# Reading a nanobody interface with a STAS/SEC14 domain protein

The target is a STAS/SEC14 domain-containing protein from Haloarculaceae.

Target sequence: MSAETIEDATNYTIEWDDDIEAIVFTWDEYVSGQTFRDACEALLDAIKRKNASKALTDTRSVNAHDAEDQEWLRNDWMPRALDVGLEYSAIVHPDSVIAEMDVESMMDGADPSGAAPFLTSDVAEARQWLGDQ

Starting nanobody, numbered sequentially along the chain: QVQLVESGGGSVQAGGSLRLSCAASGYSILGYLIAWFRQAPGKGDERVAVIIPFYEVTNYADSVKGRFTISQDNAKNTVYLQMNSLKPEDTALYYCASLGLGSESPDDYNWGQGTQVTVSS

Co-folded model of the target and the binder:
């Protein structure tokens, strides 16, 4: 397994996993507002630089309660990520959240956004799924 | 914390339909997993439907699959439970609950007060 650190910031880490050809983005602490959006822009820049079609996002440390940030992410950032070629997303959430969804059943819910996110609480499972894409 | 208010409960004959609403305030539903639970007399809580509005993914308990539909209206910050082909065993107190997508414990669920559904044979 080979990983290249693209950026190691206080509130996030971006790596390139050469074995599965994916960007790996890990939130390291909660942020909001411009700091959150700047982190998301760094992720988008990494996707562009690597011409990546696959991304793993580990959100287990992030509080997702800020409404304006989530609406911006969905309505502004995600369309731009799709436009630059992102096709497959695996997203790691805490087990407490995934367990409430019955993980395998969540993939049956259809993907209206065009990217078919794989939701799991296991980073190794996320990597395996992305490797298969 | 998100605040949840349920509405739409009532009495209906078997075979009928009801639509429950879970209106959220304080925070966007996009940051949460939202679930409908029910508690029938003498039974524990059953999670009957779940949605993650941000991803628009859903799941259902086997007991209601094909009859119940959970949905969202982001502009109204509201989640709905459409209940069709109702049976007497669907009689219960229905309540919605929210769990932040970053939560590390199911104890972090934030619960509504519930709305009664009664299905007569």
């Amino acid at each position: 397994m080979s990983a290249e650190t693209i950026e190691d910031a206080t509130n996030y880490t971006i790596e390139w996993d050469d074995d599965i050809e994916a960007i790996v983005f890990t939130w390291d602490e909660y942020v909001s507002g411009q700091t959150f959006r700047d982190a998301c822009e760094a992720l988008l820049d990494a996707i562009k630089r690597k011409n990546a079609s696959k991304a793993l996002t580990d959100t287990r440390s992030v509080n997702a309660h800020d409404a304006e940030d989530q609406e911006w992410l969905r309505n502004d950032w995600m369309p731009r990520a799709l436009d630059v070629g992102l096709e497959y997303s695996a997203i790691v959430h805490p087990d407490s959240v995934i367990a409430e969804m019955d993980v395998e059943s969540m993939m049956d819910g259809a993907d209206p956004s065009g990217a078919a996110p794989f939701l799991t609480s296991d980073v190794a499972e996320a990597r395996q799924w992305l490797g298969d894409q | 914390q998100v605040q949840l208010v349920e509405s739409g409960g009532g009495s209906v004959q078997a075979g009928g339909s009801l639509r429950l609403s879970c209106a959220a305030s304080g925070y966007s539903i996009l940051g949460y997993l939202i679930a409908w639970f029910r508690q029938a007399p003498g039974k524990g809580d059953e999670r009957v439907a779940v949605i993650i509005p941000f991803y628009e993914v859903t799941n259902y308990a086997d007991s209601v699959k094909g009859r119940f539909t959970i949905s969202q209206d982001n502009a109204k910050n509201t989640v709905y439970l459409q209940m069709n082909s109702l049976k007497p065993e669907d009689t219960a107190l229905y309540y919605c609950a929210s769990l932040g997508l970053g939560s590390e414990s199911p104890d972090d669920y934030n619960w509504g007060q519930g709305t009664q559904v009664t299905v007569s044979s």

Every structure and binding effect described here is a computed prediction, not a measurement.

## CDR1 and CDR2

Q: What happens when the nanobody takes Gly31 to Phe in CDR1 and Glu56 to Tyr in CDR2?

A: Predicted affinity falls, so the starting design remains the parent. Phe31 reaches the target's Gln70, but its CDR1 neighbours lose contact with the target's His65, Ala67 and Glu71. Uncharged Tyr56 also gives up the salt bridge to the target's Arg74. Either loss could matter.

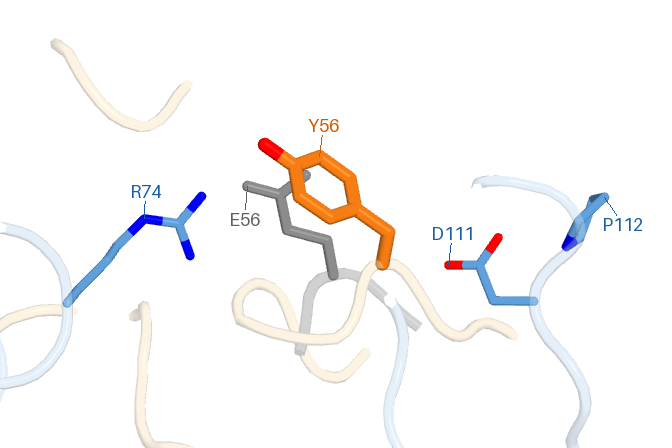
Glu56 to Tyr near the target's Arg74 and Asp111, with the old side chain gray, the new one orange and target residues blue. Dashes in these pictures mark polar contacts in a single prediction; the discussion ignores those that don't recur across predictions.

Q: How about Thr58 to Leu with Asn59 to Arg, both in CDR2?

A: Predicted affinity is about the same, and the parent stays. Leu58, like threonine, only skims the target. Arg59 trades a hydrogen bond to the backbone of the target's Met101 for packing against Met101 and Met106, perhaps an even exchange.

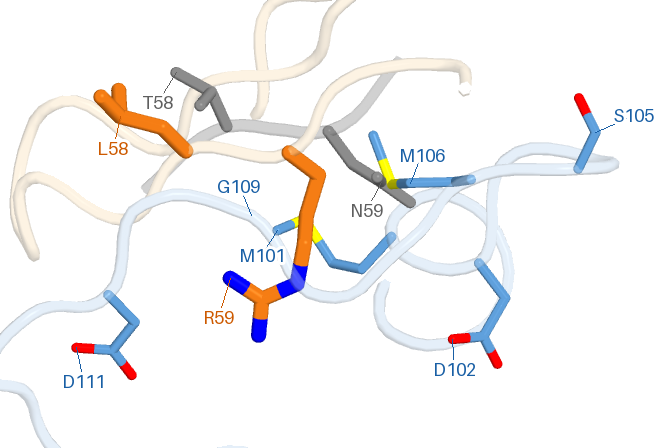
Thr58 to Leu and Asn59 to Arg near the target's Met101 and Met106.

## The target's Arg74 helix and His65 loop

Q: What follows from Phe54 to Leu in CDR2 and Glu104 to Gln in CDR3?

A: This mutant is a better predicted binder and becomes the parent. Gln104 hydrogen-bonds to the backbone of the target's Arg60 and rests against Pro94, both of which glutamate hardly reached. Unlike carboxylate, its amide can donate a hydrogen bond. Leu54 loses phenylalanine's packing against the target's Leu73, Arg74 and Met78, so contacts alone suggest no benefit there.

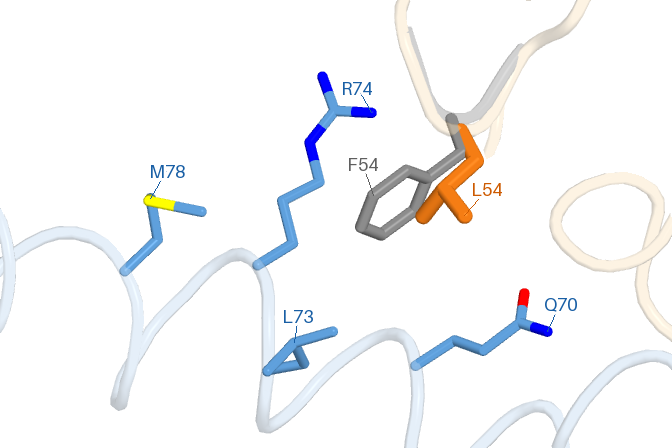
Phe54 to Leu beside the target's Leu73, Arg74 and Met78.

Q: What do Glu56 to Asp in CDR2 and Gly102 to Tyr in CDR3 do?

A: They are expected to enhance affinity, and both are carried forward. Where glycine offered no side chain, Tyr102 lies against the target's Thr59, Val62, Asn63, Ala64, His65 and His93. The nanobody's Leu54 also settles against the target's Leu73 and Met78. This added packing plausibly outweighs the shorter Asp56 losing its salt bridge to the target's Arg74.

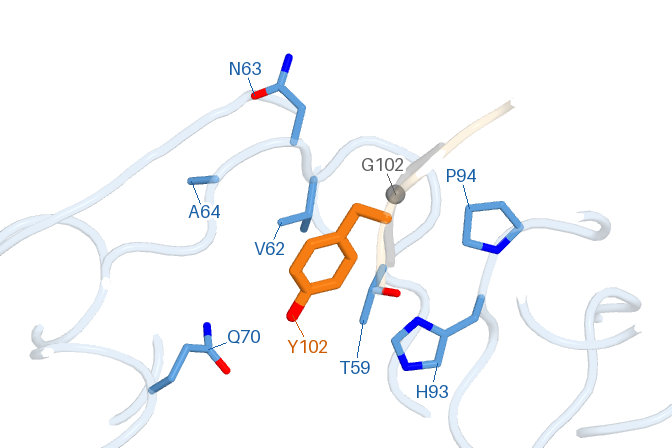
Gly102 to Tyr among the target's Thr59, Val62, Asn63, Ala64 and His93.

Q: How does the nanobody fare with Leu33 to Met in CDR1 and Leu54 to Ser?

A: It is inferior by the score, and the parent stands. Met33 meets the target's Glu100 and Met101 just as leucine did. Ser54 makes a backbone hydrogen bond to the target's Arg74 but no longer covers Leu73 and Met78. Uncovering that hydrophobic patch is the likelier cost.

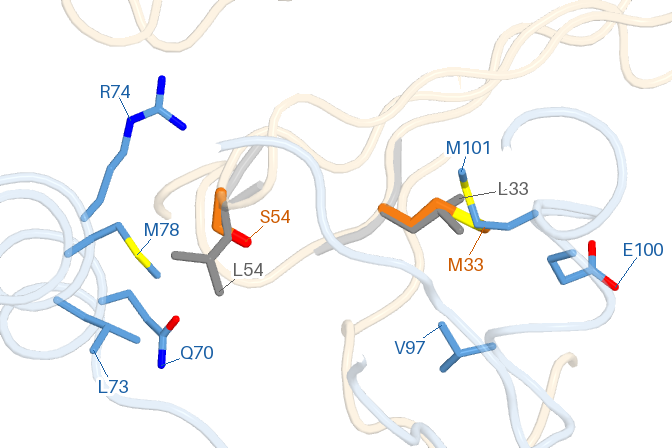
Leu33 to Met and Leu54 to Ser, with the target's Leu73, Arg74, Met78, Glu100 and Met101.

Q: And with Leu30 to Tyr in CDR1 and Pro106 to Leu in CDR3?

A: The score shows no real change, so neither is adopted. Tyr30 touches the target's Gln70, Glu71 and Arg74, as leucine did. Leu106 adds contact with the target's Ser96 and Glu100, but covering such polar residues with a hydrophobic side chain may earn little.

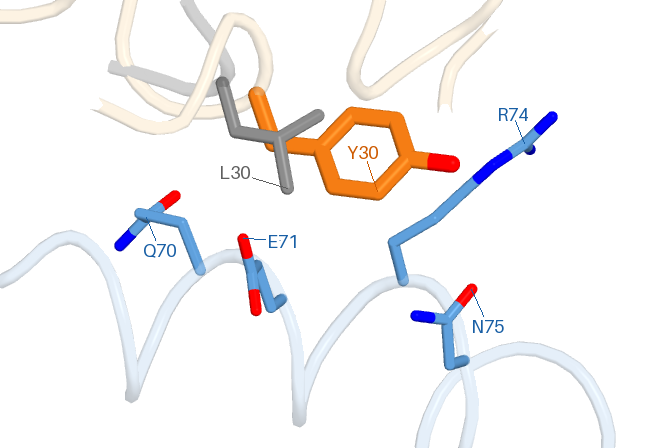
Leu30 to Tyr against the target's Gln70, Glu71 and Arg74.

Q: What if Leu54 to Phe is paired with Tyr102 to Ser?

A: The result is a poorer predicted binder, which is set aside. Ser102 hydrogen-bonds to the backbone of the target's Thr59 and Val62, yet loses the ring's contact with Ala64, His65 and His93. Phe54 reaches the target's Gln70 instead of Met78. The new bonds apparently cannot replace the lost packing.

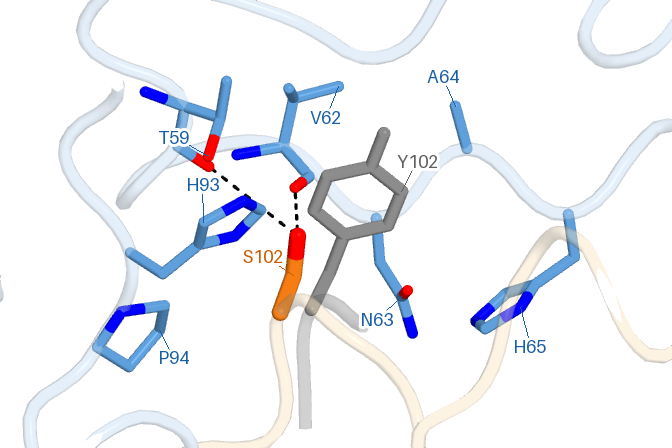
Tyr102 to Ser near the target's Thr59, Val62, His65 and His93.

Q: What is the effect of Gly31 to Asp with Tyr102 to Gly?

A: Predicted affinity falls sharply, and the parent is kept. Asp31 touches the target's Ala64, while Gly102 leaves the loop around Val62 nearly bare. The nanobody's Tyr32 and Leu54 also lose the contacts they gained when Tyr102 arrived, suggesting that the ring steadies the wider interface. Asp31 may share the blame.

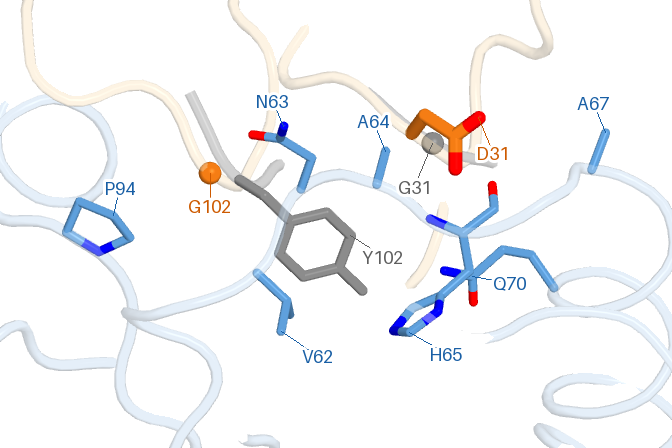
Tyr102 to Gly and Gly31 to Asp along the target's Val62, Asn63, Ala64 and His65.

## CDR3 beside the target's Ser96 and Val97

Q: How do Leu99 to Phe and Ser103 to Thr, both in CDR3, compare with the parent?

A: The pair is expected to reduce affinity and is dropped. Phe99 extends leucine's contact with the target's Val97 to Ser96 and Glu100. Thr103, however, bonds to the backbone of the target's Arg60 instead of to Ser96, and the nanobody's Tyr32 leaves the target's His65. The extra bulk may displace the loops.

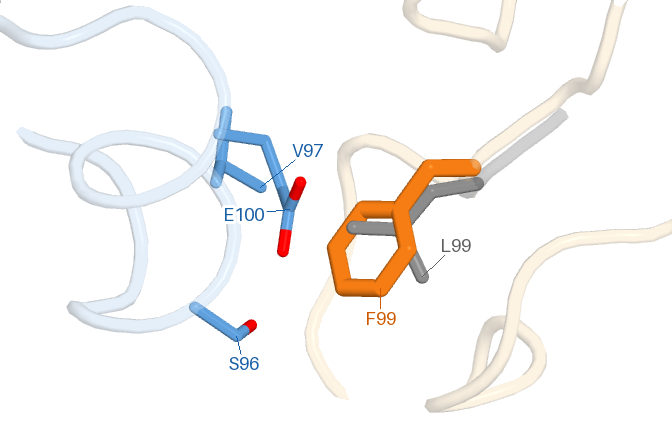
Leu99 to Phe beside the target's Ser96, Val97 and Glu100.

Q: What if Ser103 to Thr comes with Gly100 to Leu instead?

A: This mutant is far inferior by the score and is not kept. Thr103 retains the backbone bond to the target's Ser96, and Leu100, like glycine, only grazes Val97. Nearby, the nanobody's Leu99 leaves the target's Val97, and its Leu101 loses a backbone bond to the target's His93. Leucine at 100 may disturb CDR3 without finding a hydrophobic partner.

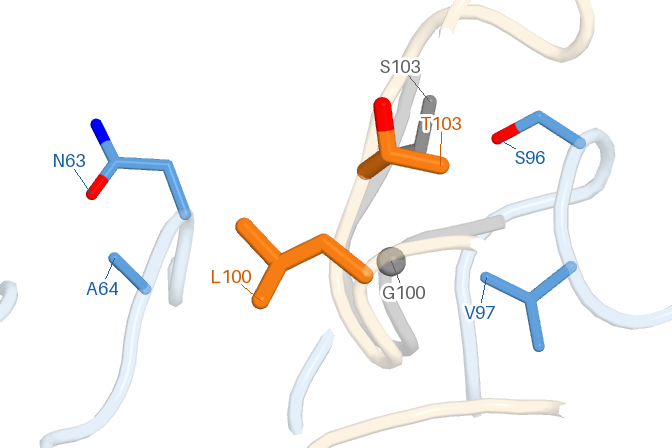
Ser103 to Thr and Gly100 to Leu near the target's Ser96 and Val97.

## Across the CDR2 and CDR3 face

Q: What comes of Leu54 to Tyr with Gly100 to Asp?

A: The mutant is a much poorer predicted binder, leaving the parent in place. Leu54 had covered the target's Leu73, Arg74 and Met78, while Gly100 sat lightly by Val97. The mutant cannot be placed reliably on the target, so contacts cannot explain the result.

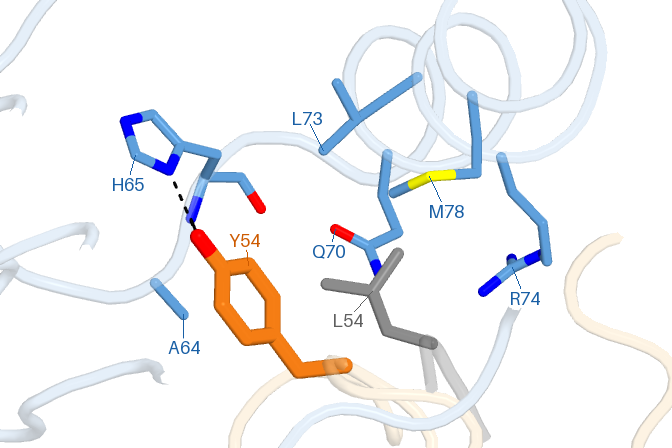
Leu54 to Tyr with the target's Leu73, Arg74 and Met78.

Q: What about Val50 to Asp in CDR2 with Ser103 to Gly?

A: Predicted affinity drops steeply, and both are discarded. Asp50 abandons valine's hydrophobic contact with the target's Met101 and brings a negative charge near Glu100, probably an unfavorable pairing. Gly103 loses the backbone bond to the target's Ser96, and the nanobody's Asn59 loses its bond to the target's Met101.

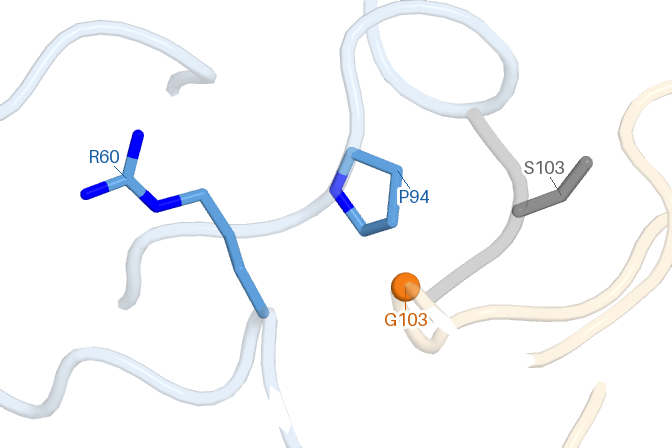
Ser103 to Gly near the target's Arg60 and Pro94, with the old binder laid onto the new pose.

Q: How does Leu54 to Gln combine with Tyr102 to Leu?

A: Together they are expected to reduce affinity greatly, so the parent remains. Polar Gln54 hydrogen-bonds to the target's Gln70 and leaves Leu73 and Met78. Leu102 keeps contact with the target's Val62 and Asn63 but misses His65 and His93, hinting that this site needs a ring's reach as well as hydrophobicity.

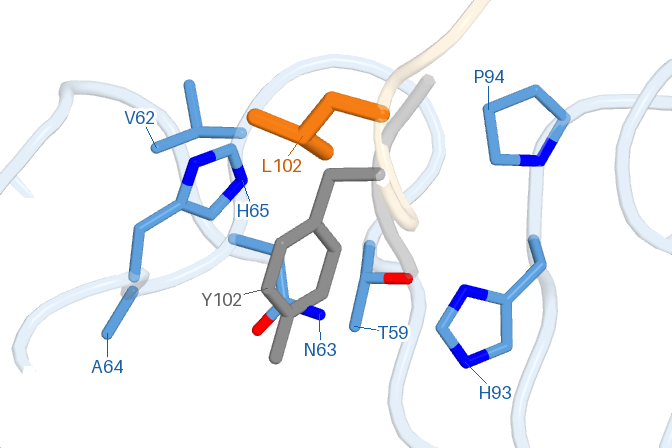
Tyr102 to Leu among the target's Val62, Asn63, His65 and His93.

Q: What happens with Leu33 to Glu in CDR1 and Tyr55 to Phe in CDR2?

A: This is a far poorer predicted binder, and it is not adopted. Its position on the target is uncertain, so only the parent offers clues. There, Leu33 touches the target's Glu100 and Met101, where a negative charge would probably be unwelcome. Tyr55 sits among the target's Met78, Ile91, Pro117 and Leu119 and hydrogen-bonds to His93, while phenylalanine lacks its hydroxyl.

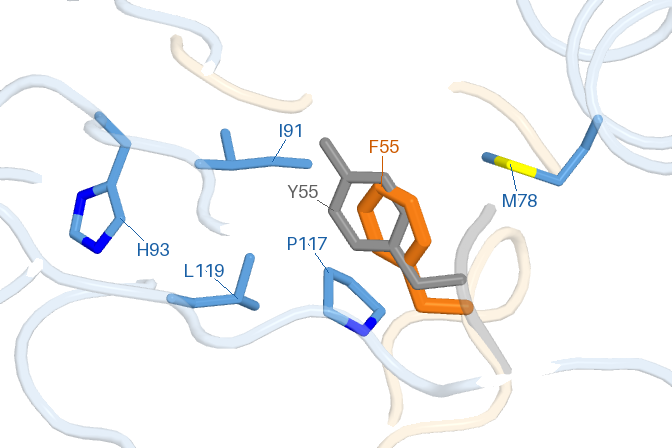
Tyr55 to Phe with the target's Met78, Ile91, His93, Pro117 and Leu119.

Q: What do Gly100 to Asp and Gln104 to Asn do in CDR3?

A: Predicted affinity rises, and this mutant becomes the parent. Asp100 forms a hydrogen bond to the target's His65 that glycine did not make, while Asn104 keeps the contact with Pro94. The nanobody's Gly31 backbone and Tyr102 gain bonds to the target's His65 and Gln70, respectively. This polar network may explain the gain. Since Asp100 is tolerated here, Tyr54 looks the likelier problem in their earlier pairing.

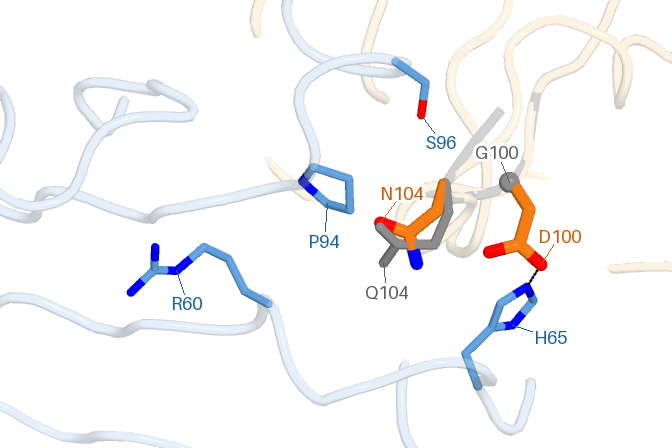
Gln104 to Asn and Gly100 to Asp near the target's His65 and Pro94.

## What this target wants

That last mutant is the best overall and a far better predicted binder than the start, with a confidently modelled interface. It carries Phe54 to Leu, Glu56 to Asp, Gly100 to Asp, Gly102 to Tyr and Glu104 to Asn.

Final sequence: QVQLVESGGGSVQAGGSLRLSCAASGYSILGYLIAWFRQAPGKGDERVAVIIPLYDVTNYADSVKGRFTISQDNAKNTVYLQMNSLKPEDTALYYCASLDLYSNSPDDYNWGQGTQVTVSS

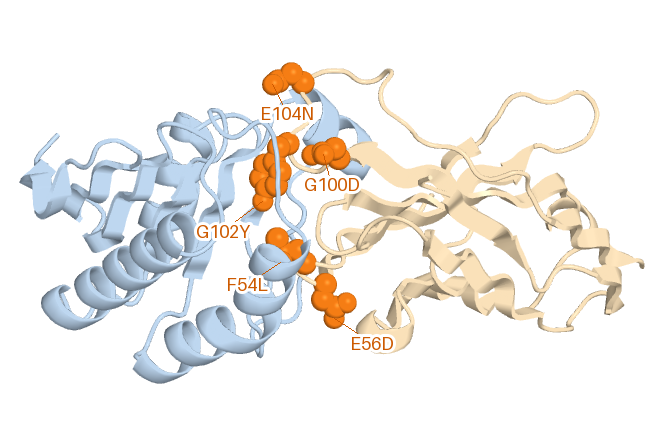
The final complex, with the target pale blue, the nanobody pale orange and side chains that differ from the start as orange spheres.

Because mutations came in pairs, each position's role is an inference. In CDR3, the predictions favor tyrosine at 102 across the target's Thr59 to His65 stretch and His93, aspartate at 100 bonding to His65, a neutral amide at 104 beside Pro94, and serine at 103 by Ser96.

In CDR2, they favor leucine at 54 over the target's Leu73 and Met78, and tyrosine at 55 by His93. Hydrophobic side chains at nanobody positions 33 and 50 suit the target's Met101, while the nanobody's Arg47 and Tyr109, never varied, hold the target's Glu100.

The predictions argue against acidic residues at nanobody positions 33 and 50, polar ones at 54, smaller ones at 102, added hydrophobic bulk at 99 or 100, and replacing Gly31 with phenylalanine or aspartate.